Substitutions in a minibinder against Rof

The target is the transcriptional antiterminator Rof from Haliscomenobacter.

Target sequence: MHPKQPYKPISCDFYDELEAFATQQKIVLVEFETPEGNMRHCEVRIVNLQTRNKEEFVQLDNGLEVRLDYIHSVDGTLMPDHC

Starting binder sequence: NLFFLENDKRVRKQRRKLVLLSKFMKSERQVIQVAYRRLERRGFSPEAIIAIINYVLEEFRRQ

Modelled complex:
């Protein structure tokens, strides 16, 4: 069993980029870490961004939901350090 | 006061970005939702948020 880490909000600029991709319905390469610690990637559209219990998530068109702080890169842009 | 907001560089920057992004939006409801989320997350005051949304909606309606 892999413990959940506390959510740390991502930078406003990176959040805005994700939101713009969702608005544009662009197919993007998302690289992210699973809770088990494995790196994964997929080419998807971001359907929506949602906030639940002060944590932020993307909903992907392949049915996956990824908490934003597990994202390493989107469309070749690396997640910047925390604000 | 709307005049102070017009002179705020943060307000003008986000407003410009939202107007450009609005070209990909399908409805006024989407404009309001996207703009509100972005501006609230960046810590804008409710007054600034309302002013920016109204400006972006006006531009959206001209398209």

All structures and effects on binding are computed estimates, presumably reasonable ones, rather than measurements.

The first variant carries F24Y and R37I and is predicted to be strongly deleterious relative to the starting design, the initial reference. In the reference, binder F24 on helix 2 rests against target Q24, while binder R37 on helix 3 hydrogen-bonds to target N48 and the L49 backbone. Isoleucine cannot make those bonds, but the variant has no reliable placement on the target, and the two effects cannot be separated.

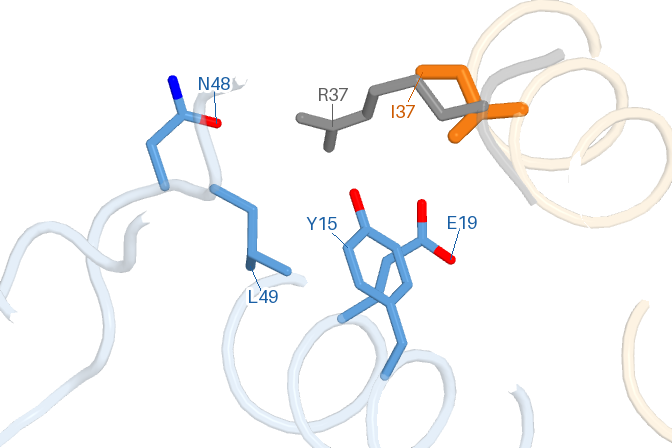
Binder R37I with target Y15, E19, N48 and L49, showing the old side chain in gray, the new one in orange and target residues in blue. The close-ups each come from a single predicted structure, whose polar contacts are dashed; only those that persist from model to model count as bonds in the text.

Combining R37K, R38M and R41L on helix 3 is expected to reduce affinity sharply. Binder R38 normally forms salt bridges with target D16 and E19. Binder R41 hydrogen-bonds to the backbone of target I10 and S11, lies against I10 and Y15, and pairs with E56. Removing two charges that face acidic residues, while shortening a third side chain, plausibly explains why no convincing complex emerges.

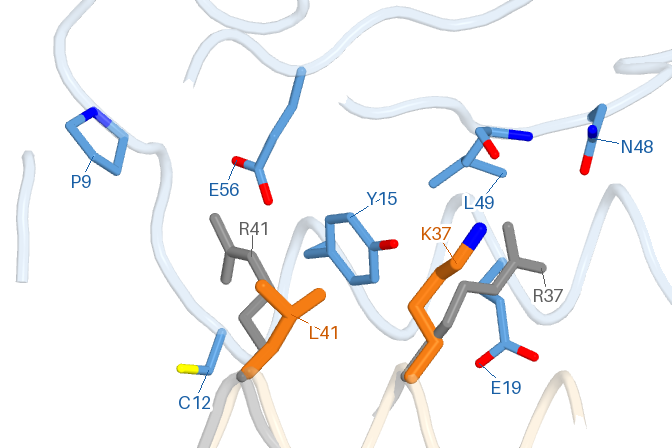
Binder R41L and R37K, laid onto the reference pose, with target P9, C12, Y15, E19, N48, L49 and E56.

The variant with M25Q, V34K and R41V is predicted to be highly deleterious. In the reference, binder loop residue M25 touches target T23, and binder V34 on helix 3 touches target E19. Both become polar, while valine at 41 has neither arginine's reach nor its charge. Any of these could contribute, and the new contacts are too uncertain to interpret.

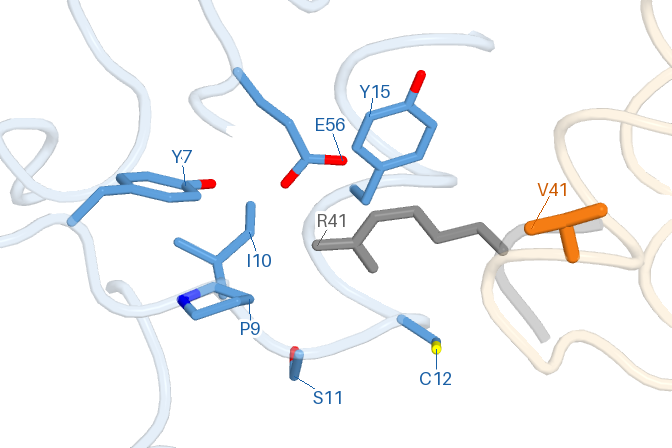
Binder R41V, laid onto the reference pose, with target Y7, P9, I10, S11, C12, Y15 and E56.

K17R, on helix 2, is predicted to be neutral. The lysine has no consistent partner, whereas the arginine forms a salt bridge with target D16. That aspartate already pairs with binder R38 and R42, and another bridge from this position apparently adds little. The starting design remains the reference.

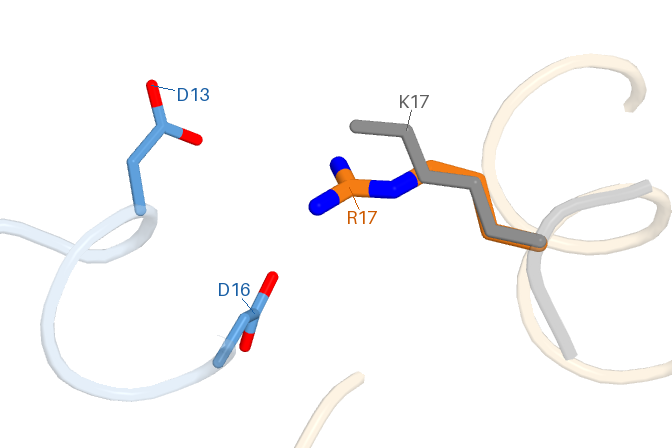
Binder K17R with target D13 and D16.

Together, L21V and R42Q are expected to reduce affinity greatly. Binder L21 on helix 2 covers target A20 and T23, and binder R42 on helix 3 lies against target C12 while pairing with D13 and D16. The variant cannot be placed with confidence. Valine may be too short to keep the packing, and glutamine lacks the charge that suits the aspartates.

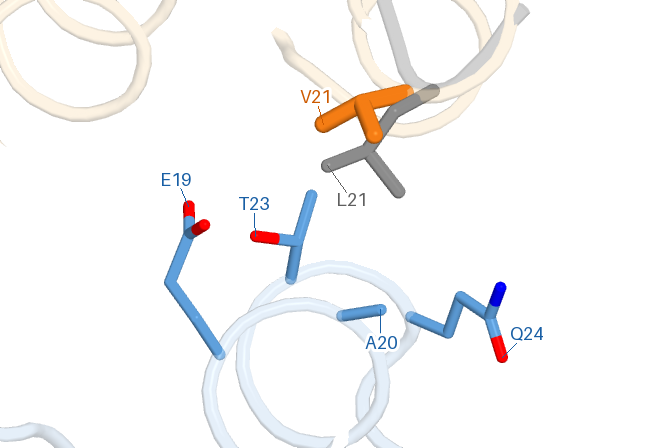
Binder L21V, laid onto the reference pose, with target E19, A20, T23 and Q24.

R42K alone is predicted to be strongly deleterious. No well-defined binding mode survives, although the positive charge is kept. Arginine's broad guanidinium group can probably engage target D13 and D16 together in a way that lysine's single amino group cannot.

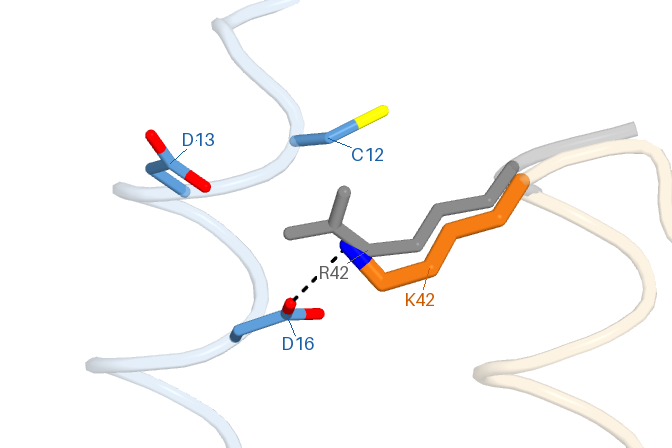
Binder R42K with target C12, D13 and D16.

For R37Y with R41F, the prediction is a large loss of affinity. Aromatic rings could in principle pack near target Y15, but no dependable arrangement appears. A likely cause is that phenylalanine cannot bond to the target's I10 and S11 backbone or pair with E56, though the change at binder position 37 may also matter.

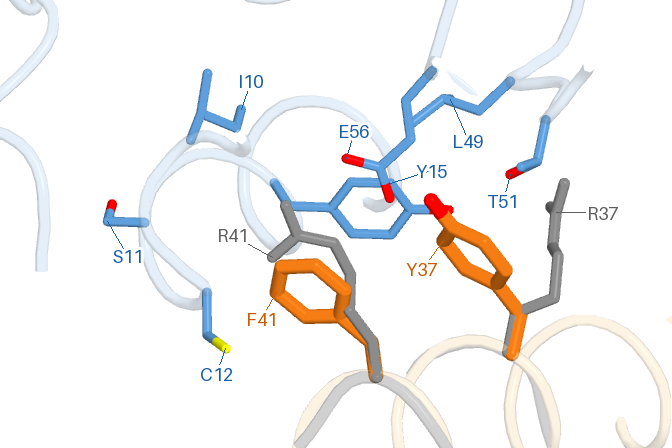
Binder R41F and R37Y, laid onto the reference pose, with target I10, S11, C12, Y15, L49, T51 and E56.

The single substitution R42E is expected to reduce affinity severely. It puts a carboxylate where arginine paired with target D13 and D16, and the binder's placement becomes uncertain. Repulsion is plausible, but the lysine result suggests that losing arginine's geometry is costly in itself.

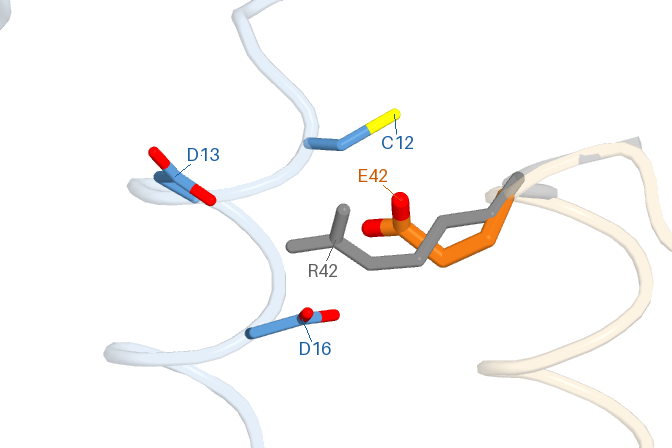
Binder R42E, laid onto the reference pose, with target C12, D13 and D16.

Q14R, on helix 2, is predicted to be beneficial. The glutamine only grazes target D16, while the longer, charged arginine forms a salt bridge with it. Binder R38 also gains a hydrogen bond to the backbone of the same aspartate. Since K17R reaches that residue without a predicted benefit, the gain may depend on the direction of approach or on the adjustment at R38. This variant becomes the reference.

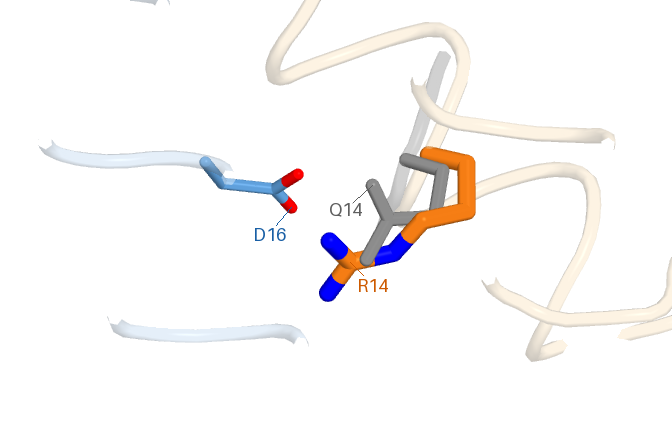
Binder Q14R with target D16.

Adding S22L and F24Y, both on helix 2, is expected to enhance affinity. Binder Y24 keeps the contact with target Q24 and extends to T23, which binder L21 stops touching. A ring with a hydroxyl may suit these polar neighbours. Binder position 22 has no persistent target contact before or after, although leucine generally favors a helix more than serine does. Neither substitution is tested alone, and both pass into the reference. The result also makes R37I the likelier source of trouble in the first variant.

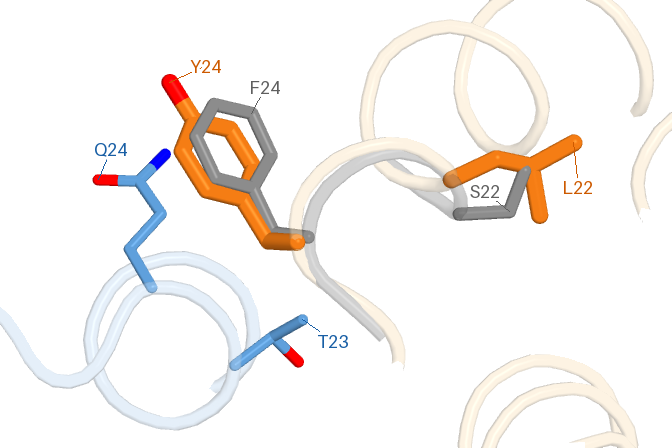
Binder F24Y and S22L with target T23 and Q24.

The pair K17R and R38I is predicted to be strongly deleterious. In the current reference, binder R38 lies against target D16 and hydrogen-bonds to its backbone, a bond that an isoleucine side chain cannot make. The variant gives no trustworthy complex. R38I is the more obvious suspect, but the neutral result for K17R comes from an earlier background.

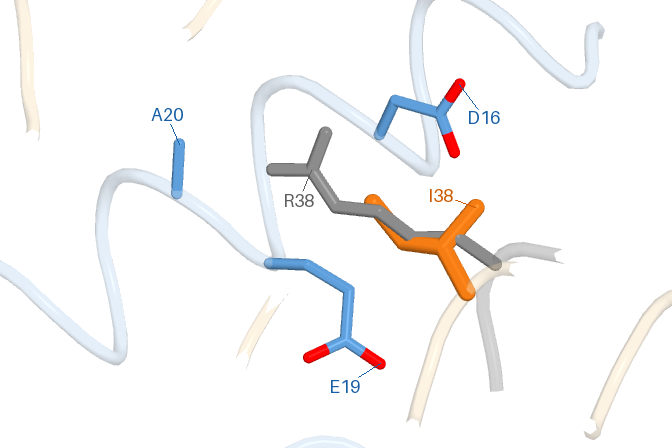
Binder R38I with target D16, E19 and A20.

K17R and R38I together with V56M, on helix 4, are predicted to be beneficial. Binder I38 now sits against target D16 and E19, replacing a hydrogen bond with nonpolar bulk along the target helix. Binder V34 loses its contact with target E19, and binder R37 loses its bonds to target N48 and L49. Neither position 17 nor position 56 of the binder steadily touches the target, before or after.

V56M is all that separates this variant from the preceding one, so it accounts for the reversal in this background, yet the contacts do not explain how. An effect on the binder's own packing is one possibility. All three substitutions are carried into the reference.

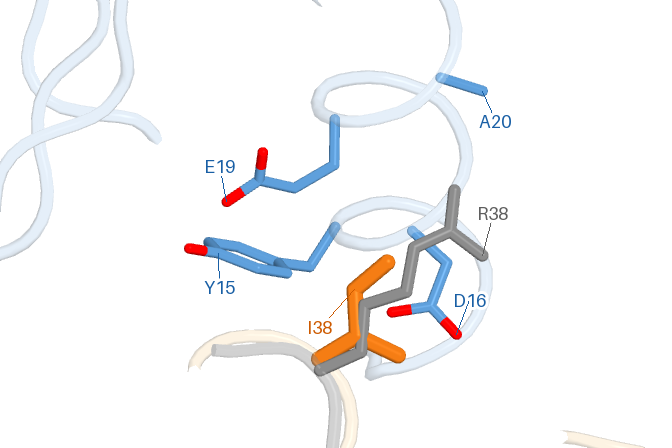
Binder R38I with target Y15, D16, E19 and A20.

Introducing R37Y and R41Y is expected to reduce affinity drastically. In this reference, binder R37 forms a salt bridge with target E19, and binder R41 retains its network with target I10, S11, Y15 and E56. Tyrosine can donate a hydrogen bond but cannot replace either charge, which may be why the variant finds no clear position on the target.

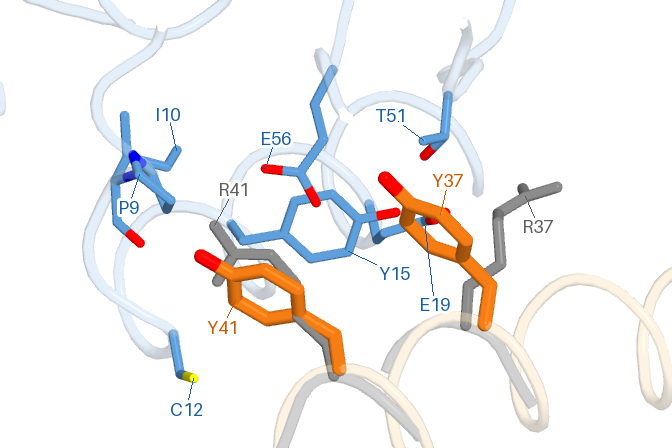
Binder R41Y and R37Y, laid onto the reference pose, with target P9, I10, C12, Y15, E19, T51 and E56.

A variant with R14N, Q30Y and R42Y is predicted to be highly deleterious. Binder Q30 on helix 3 only brushes target T23, whereas the two arginines supply salt bridges to target D16 and, for R42, D13. The new interface is unresolved. Given the single substitutions at 42, losing that arginine could be enough, so little can be inferred about the other two changes.

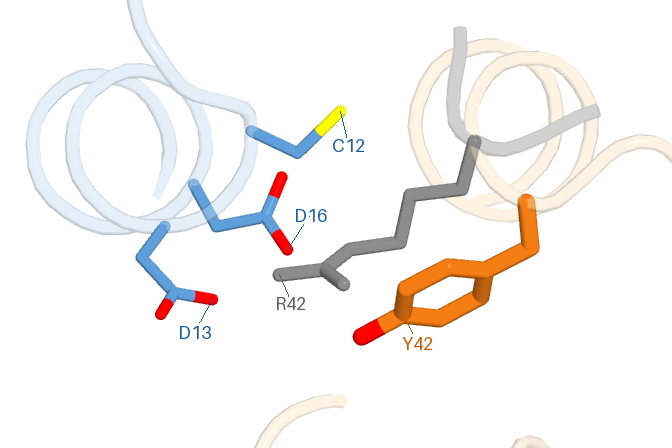
Binder R42Y, laid onto the reference pose, with target C12, D13 and D16.

With L21V, Y24M and R41V, affinity is expected to fall steeply. These shorten the binder side chain facing target A20, remove the ring against target T23 and Q24, and take away the arginine bonded to the target loop. No credible complex results. Each loss may contribute, and the outcome matches the other variants lacking R41.

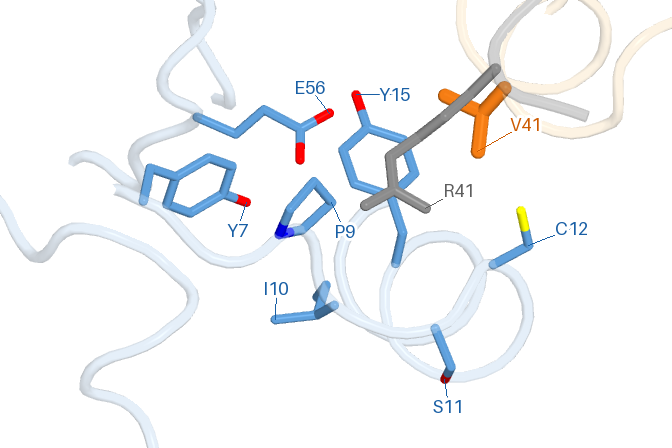
Binder R41V, laid onto the reference pose, with target Y7, P9, I10, S11, C12, Y15 and E56.

R41W on its own is predicted to be strongly deleterious. Tryptophan offers a large surface and one hydrogen-bond donor, but the binding mode becomes indeterminate. This isolates position 41 and suggests that bulk cannot replace a group that both bonds to the backbone of target I10 and S11 and pairs with E56. The reference is unchanged.

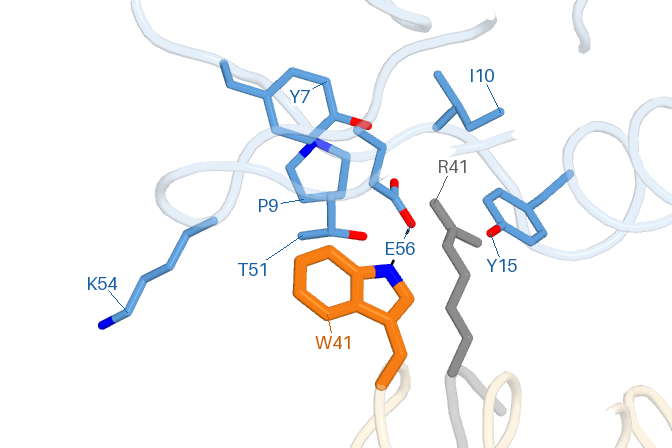
Binder R41W with target Y7, P9, I10, Y15, T51, K54 and E56.

The best design overall carries Q14R, K17R, S22L, F24Y, R38I and V56M. It is predicted to bind far better than the starting design, and its interface is modelled with confidence.

Final binder sequence: NLFFLENDKRVRKRRRRLVLLLKYMKSERQVIQVAYRILERRGFSPEAIIAIINYMLEEFRRQ

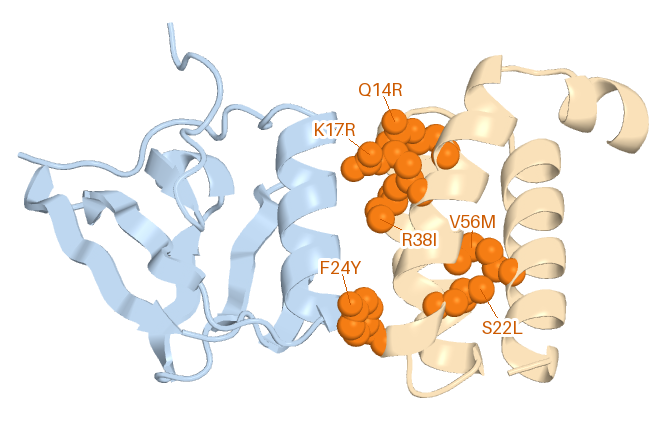
The whole final complex, with the target in pale blue, the binder in pale orange and side chains that differ from the start as orange spheres.

The predictions favor a binder that meets Rof's acidic surface with well-placed arginines. Binder R41 joins the target's I10 and S11 backbone to Y15 and E56, and binder R42 spans target C12, D13 and D16. Binder R14 adds a favorable salt bridge to target D16. Binder R37 pairs with target E19, though its importance is never tested alone.

Beside these charges, the predictions favor sizeable uncharged side chains: binder L21 against target A20, binder Y24 against target T23 and Q24, and binder M25 against target T23. The gain with Y24 comes jointly with L22. Binder position 38 accepts arginine or isoleucine, but isoleucine is favored only in the combination containing R17 and M56, so residues outside the interface deserve attention too. The predictions argue against aliphatic or aromatic replacements at 41, against giving up arginine at 42 even for lysine, and against assuming that every added salt bridge helps.